Side-chain edits in a minibinder directed at a bacterial cupin domain-containing protein

The site on this bacterial cupin domain-containing protein posed a problem of mixed chemistry: a binder had to cover nonpolar side chains on strands and loops while accommodating the acidic and basic groups among them. All structures and binding effects described here were computed, and none is an experimental finding.

Target sequence: MTEHSADEYTTLDGSRVLELIRPEREGSRNLSLARAVIDAGRSTIRHRHRASEEVYYVLAGEGALEIGGAIEPVAPGDARLIPPGVEHRVTAIGAQPLVILCACSPPYRHDDTELTEPVRT

Starting 80-residue binder: QREFSERELEQLLEAHLRRFFPPAKVRAILGTGEGAIERALRRLKALARIRRDRRRLRRSVRFAEALLHHLEAQRRRRAQ

Predicted starting complex, target first:
Amino acid sequence: MTEHSADEYTTLDGSRVLELIRPEREGSRNLSLARAVIDAGRSTIRHRHRASEEVYYVLAGEGALEIGGAIEPVAPGDARLIPPGVEHRVTAIGAQPLVILCACSPPYRHDDTELTEPVRT
Amino acid sequence: QREFSERELEQLLEAHLRRFFPPAKVRAILGTGEGAIERALRRLKALARIRRDRRRLRRSVRFAEALLHHLEAQRRRRAQ
């Protein structure tokens, strides 16, 4: 589960995302699945999805998930549900990358996603 | 880089421990006073030596180590 694929892309926050299942390629109807890698000490950009609920499942590493106004630990084997409209940001807190599976239902769409903090360059 | 206050890091550790240990044990691991993460890590490591085959102890040691790593990195950045 730690393999890196050539299809992986780097987001604005430096995290690397591999789309695993999506409607336009694998033909899913109601969900999408991606793997995200957040380098040690880094965070995703805080954002929300208007329509989709999202599940994070932790494959490796340790992290802190800010979800709404709360902060929750995440470690291998943990699952967290992020309801539609809820702001979230995850930070890799150990010396290792945080590796998560991200499932969205309805399927992830860029136009369903709103960044809620400034993008840093 | 997202920086967490020591209180936030302590809250993360407590939330992690409560998933795996009864409340009385969580209180015993965390103790009272400043330096909760360092203290908890010491206590978790001591428990892990006695019961080396307990998976939750090893998981909690790793989580506490991760928190301490993050805290130390924050301190280094502030000290330059």

The binder initially met the target through its N-terminal loop, helix 1 and helix 4. Each design was compared with its parent, the best design up to that point.

Binding with F63R+A66V was predicted to worsen greatly. In the parent, helix 4 residue Phe63 lay against target Glu62, Pro73 and Ile93, and Ala66 against Glu62 and Ile93. The variant could not be placed reliably on the target. Charge on a largely nonpolar patch or crowding by valine could have been responsible, and both edits were dropped.

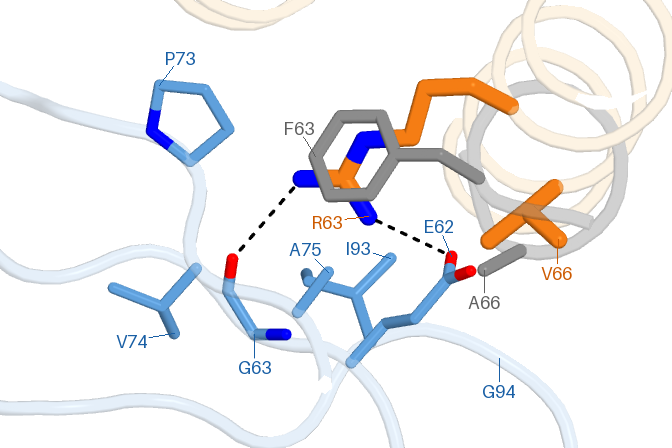
F63R+A66V near target Glu62, Pro73 and Ile93, with old side chains in gray, new ones in orange and target residues in blue. Each close-up shows one of several predicted models, with close polar atoms joined by dashes; the text goes by what most predictions agree on, which may be fewer bonds.

R62K in the binder was expected to leave affinity intact. Both arginine and lysine at this helix 4 position only grazed target Glu62, so the exchange preserved the charge and disturbed little. It was not retained.

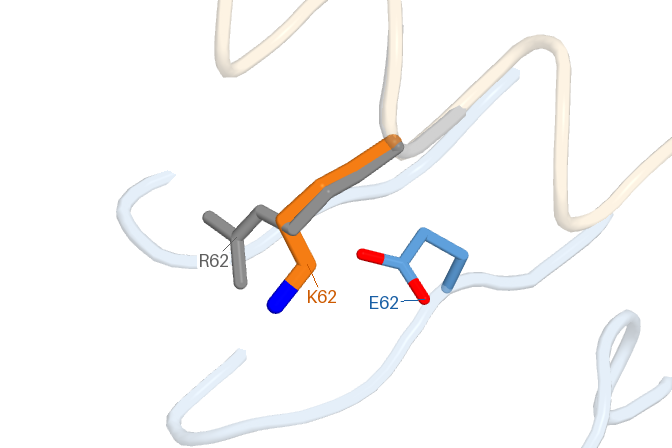
R62K beside target Glu62.

With R19K, the binder was modelled to hold the target much as before. Lysine reproduced the salt bridge from helix 1 to target Asp78, as well as the proximity to the like-charged target Arg80. Either cation appeared adequate, and Arg19 stayed.

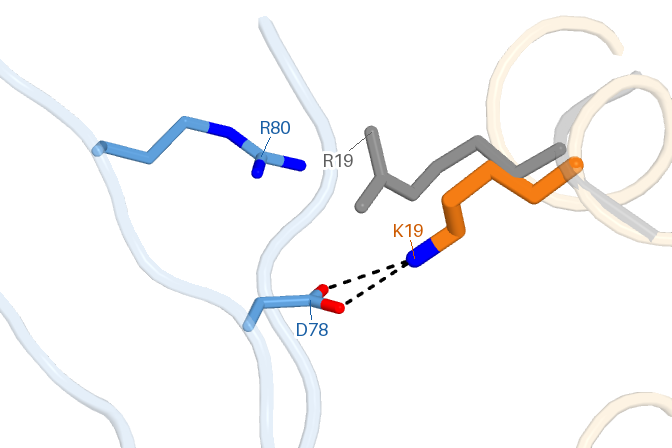
R19K with target Asp78 and Arg80.

The F4L+L12V mutant was classed as neutral for predicted affinity. In the binder's loop, Leu4 kept the contacts of Phe4 with target Ile71 and Thr91 but exchanged Ala64 for Glu66. In helix 1, Val12 still reached target Ala64, Ile71 and Pro73, though no longer Glu72. Binder Gln1 gained contact with target Arg120 and binder Arg2 a backbone hydrogen bond to target Arg89, while binder Glu8 approached the like-charged target Glu66. Smaller hydrophobic residues thus seemed tolerable, but were not adopted.

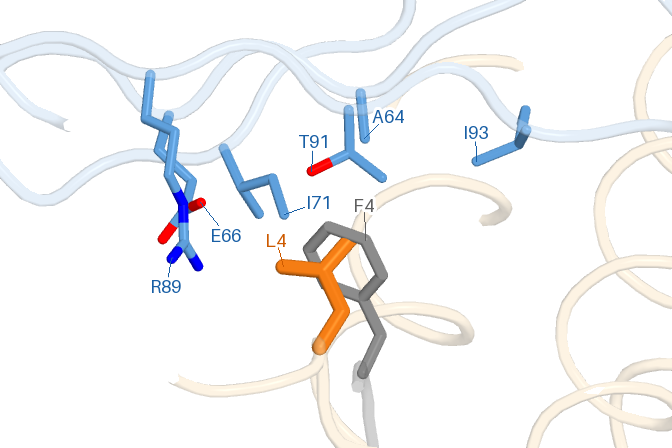
F4L near target Ala64, Glu66, Ile71 and Thr91.

Relative to the parent, H69Y gave stronger predicted binding. Histidine and tyrosine at this helix 4 position both rested on target Gly94 and Ala95. The larger ring may have covered these small loop residues better, although it found no new partner. This design became the parent.

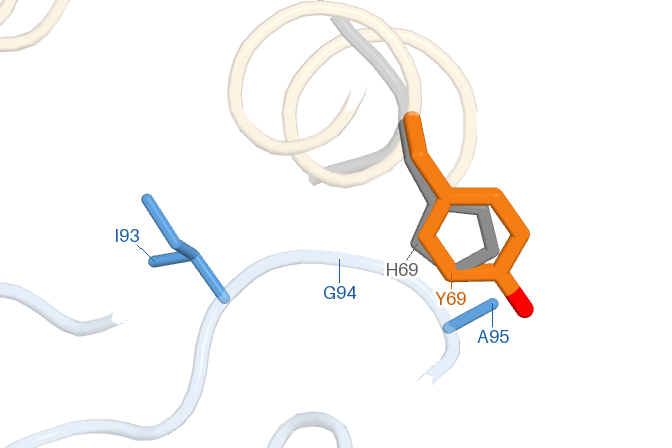
H69Y against target Gly94 and Ala95.

Binding with F4L+A66E worsened in the prediction. Binder Leu4 touched only target Thr91, losing Ala64 and Ile71. Binder Ala66 had contacted target Glu62 and Ile93 and shared a backbone hydrogen bond with Gly94; glutamate instead lay on Gly94 and hydrogen-bonded to the Ala95 backbone. Despite new peripheral contacts from Arg2 and His70, binder His16 left target Pro73 and binder Phe63 left Ile93. Because F4L had been tolerated alongside L12V, a bulky acid near target Glu62 was the likelier cause, though it was not tested alone. Neither edit was kept.

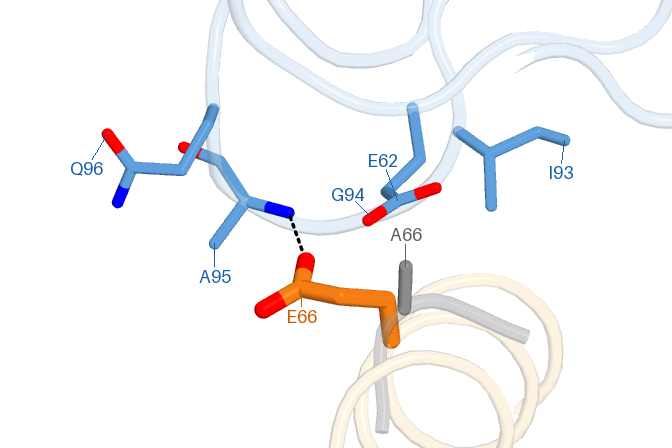
A66E near target Glu62, Ile93, Gly94 and Ala95.

Y69R in the binder was expected to lower affinity. Arginine scarcely reached target Gly94 and Ala95, where tyrosine had packed, and binder Phe63 lost target Ile93. Gains elsewhere, including a hydrogen bond from binder His70 to the Gly94 backbone, apparently did not compensate. A ring seemed to suit this loop better than a flexible cation, and Tyr69 remained.

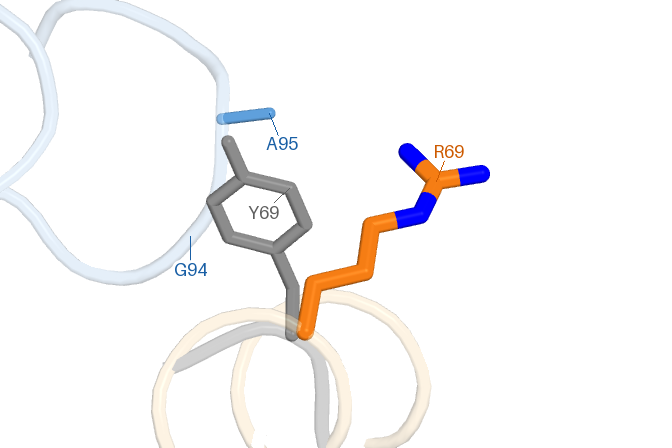
Y69R beside target Gly94 and Ala95.

With F20H+E72Q, the binder was predicted to engage the target about as avidly as before. Phe20 in helix 1 had no persistent target contact, and histidine only brushed target Asp78. Position 72 in helix 4 stayed clear of the target as either residue. The parent was unchanged.

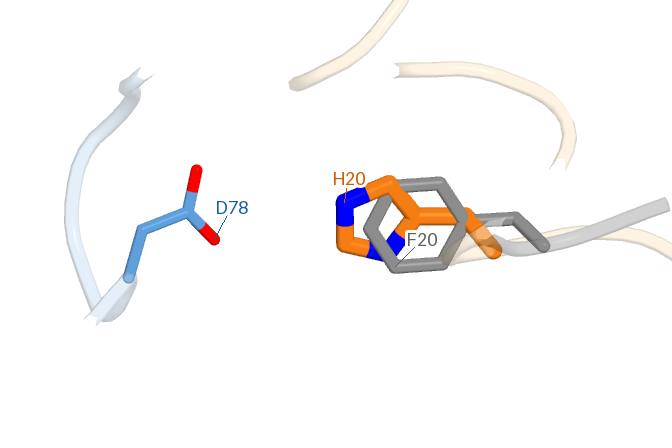
F20H near target Asp78.

The prediction placed K45R in the affinity-neutral class. Neither lysine nor arginine at this helix 3 position made lasting contact with the target, and the charge was conserved. The edit was set aside.

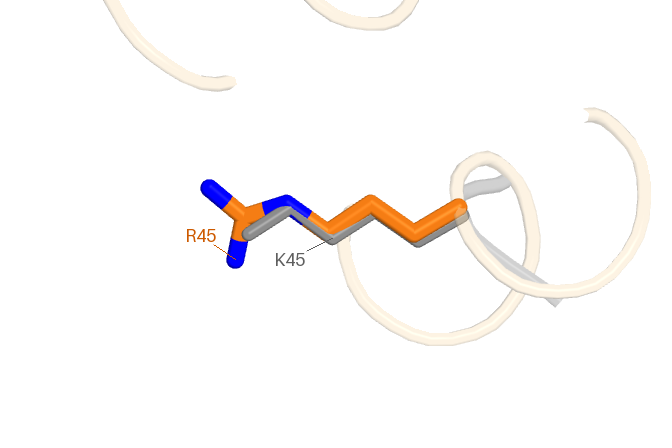
K45R, with no target residue near enough to be drawn.

Against the parent, L57A was computed to bind more strongly. This helix 4 position had no stable target contact before or after, so the contacts did not explain the gain. An effect on the binder's own helix packing was one possibility. L57A joined H69Y in the parent.

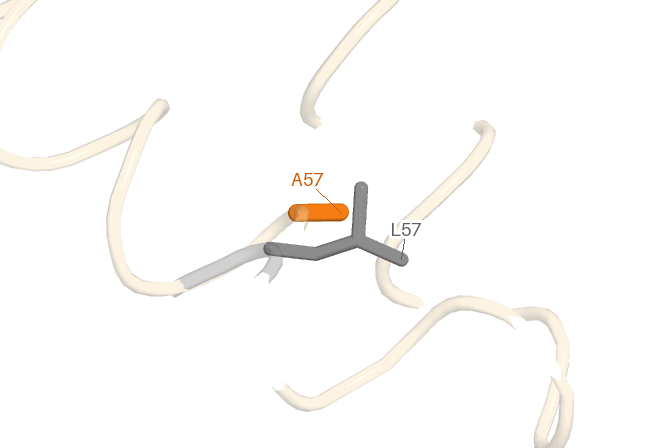
L57A, with no target residue within drawing range.

Predicted binding with I50T held roughly steady. The edit made a helix 3 side chain smaller and more polar, but neither form consistently touched the target. It was not carried forward.

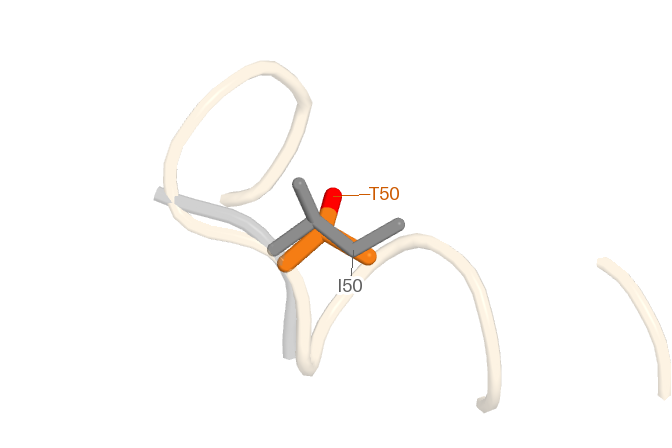
I50T, with no target residue close enough to show.

R62N in the binder was expected to leave affinity essentially intact. Asparagine, like arginine, made only glancing contact with target Glu62. Together with R62K, this suggested that a positive charge here contributed little in these parents. Arg62 was kept.

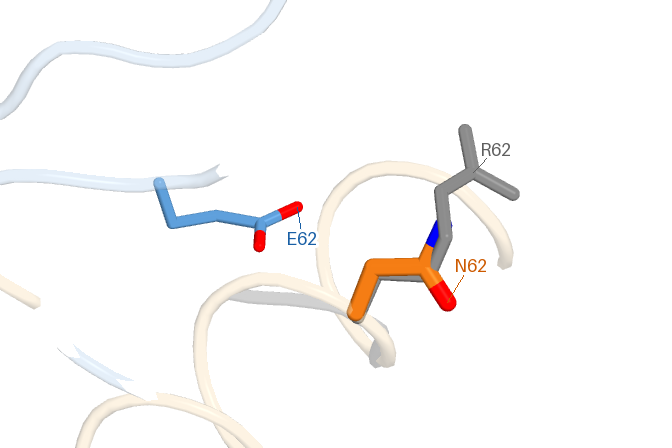
R62N beside target Glu62.

With R2F+R19I, the binder was predicted to hold the target far less avidly. Binder Arg2 and Arg19 had formed salt bridges with target Glu66 and Asp78, respectively. Phe2 lay on target Ser43 instead, and Ile19 had no regular partner. The lost ion pairs probably outweighed any relief from the nearby target Arg89 and Arg80, although the cost could not be divided between the edits. Both were discarded.

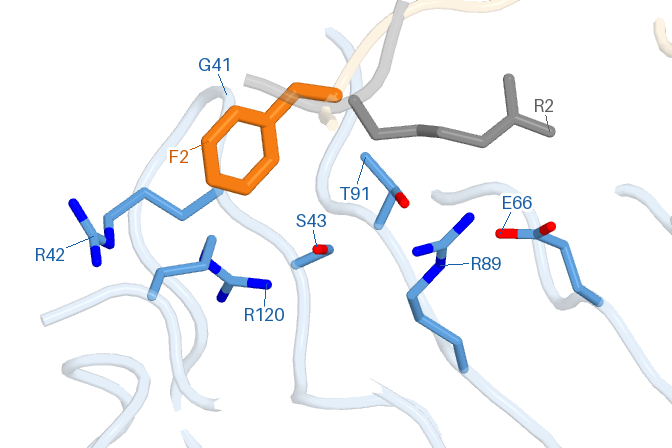
R2F near target Ser43, Glu66 and Arg89.

The H16Y+S60P mutant was classed by the model as affinity-enhancing. In helix 1, Tyr16 kept the histidine's contact with target Pro73 and extended to Ala75, and binder Arg2 gained packing on target Arg89. Position 60 in helix 4 did not engage the target as serine or proline. Wider nonpolar coverage by tyrosine was a plausible explanation, but proline could also have altered the helix. Both edits entered the parent.

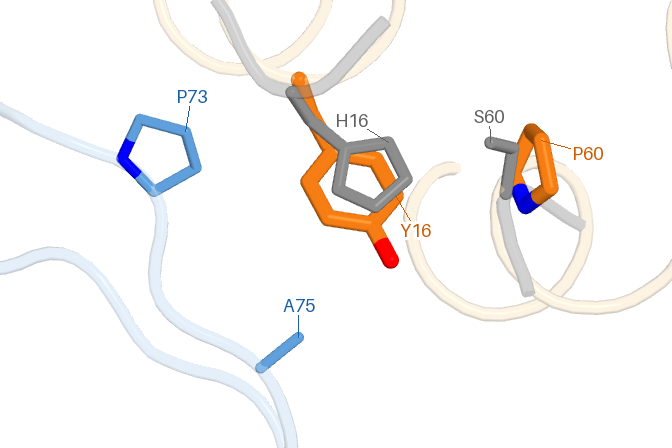
H16Y+S60P, with target Pro73 and Ala75.

Compared with this parent, the reversion Y69H gave about equivalent predicted binding. Histidine covered target Gly94 and Ala95 as tyrosine had, and binder Arg62 settled against target Glu62. The earlier advantage of tyrosine therefore appeared to depend on the rest of the binder. Tyr69 was retained.

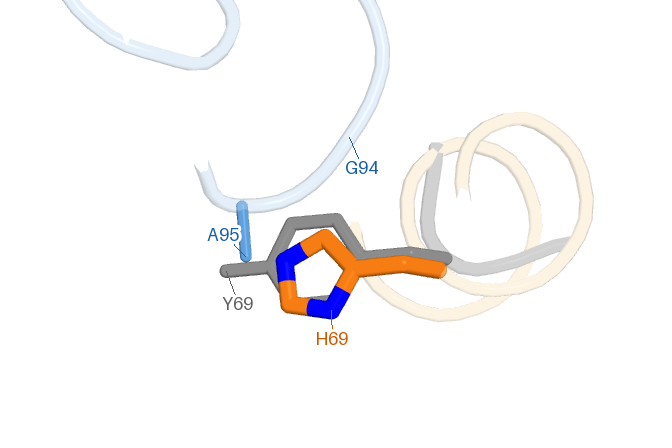
Y69H against target Gly94 and Ala95.

Binding with L67P was predicted to worsen sharply. Binder Leu67 had packed against target Ile93, whereas the proline variant yielded no dependable binding geometry. Proline lacks the amide hydrogen needed within a helix, so it probably distorted the contacting stretch of helix 4 as well as removing the leucine contact. The edit was rejected.

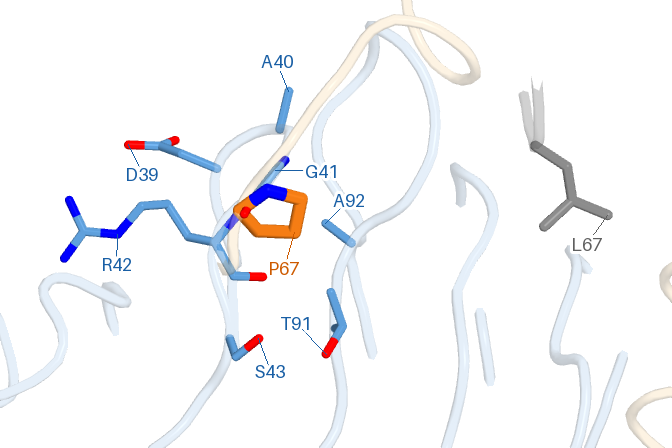
L67P laid onto the parent's pose, near target Gly41, Thr91 and Ala92.

The best design carried H16Y+L57A+S60P+H69Y and was predicted to bind far better than the starting binder. Its confidently modelled interface also included a salt bridge from binder Arg62 to target Glu62 and a hydrogen bond from binder Arg19 to the target Pro73 backbone.

Final binder: QREFSERELEQLLEAYLRRFFPPAKVRAILGTGEGAIERALRRLKALARIRRDRRRARRPVRFAEALLYHLEAQRRRRAQ

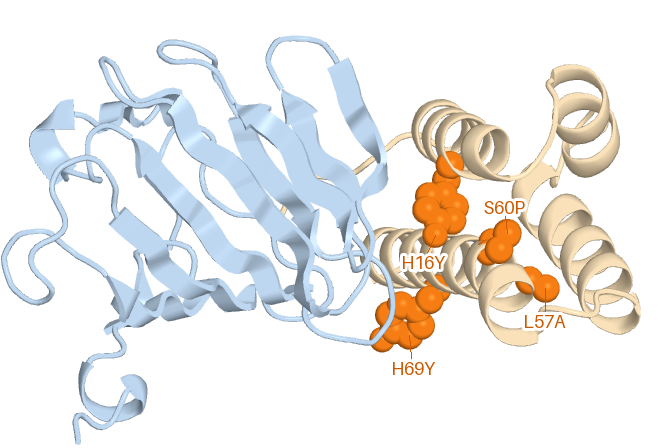
The final complex, with the target in pale blue, the binder in pale orange and side chains that differ from the start as orange spheres.

Overall, the predictions favored nonpolar coverage of target Pro73 and Ile93, supplied by binder Phe63, a small Ala66 and Leu67, with Ala15 and His70 alongside. Binder positions 4 and 12 suited hydrophobic residues over target Ala64 and Ile71, with some latitude in size. Rings were favored at position 69, where tyrosine or histidine covered target Gly94 and Ala95, and at position 16, where tyrosine, tested only with Pro60, spanned Pro73 and Ala75. Cations at positions 2 and 19 paired with target Glu66 and Asp78, and lysine also served at 19. Position 62 was permissive, and Ala57 helped without touching the target. The predictions argued against replacing both salt-bridging arginines with hydrophobic residues, against arginine at 69 and against proline at 67. Charged or bulkier replacements at 63 and 66 were also disfavored, although these were examined only in paired edits.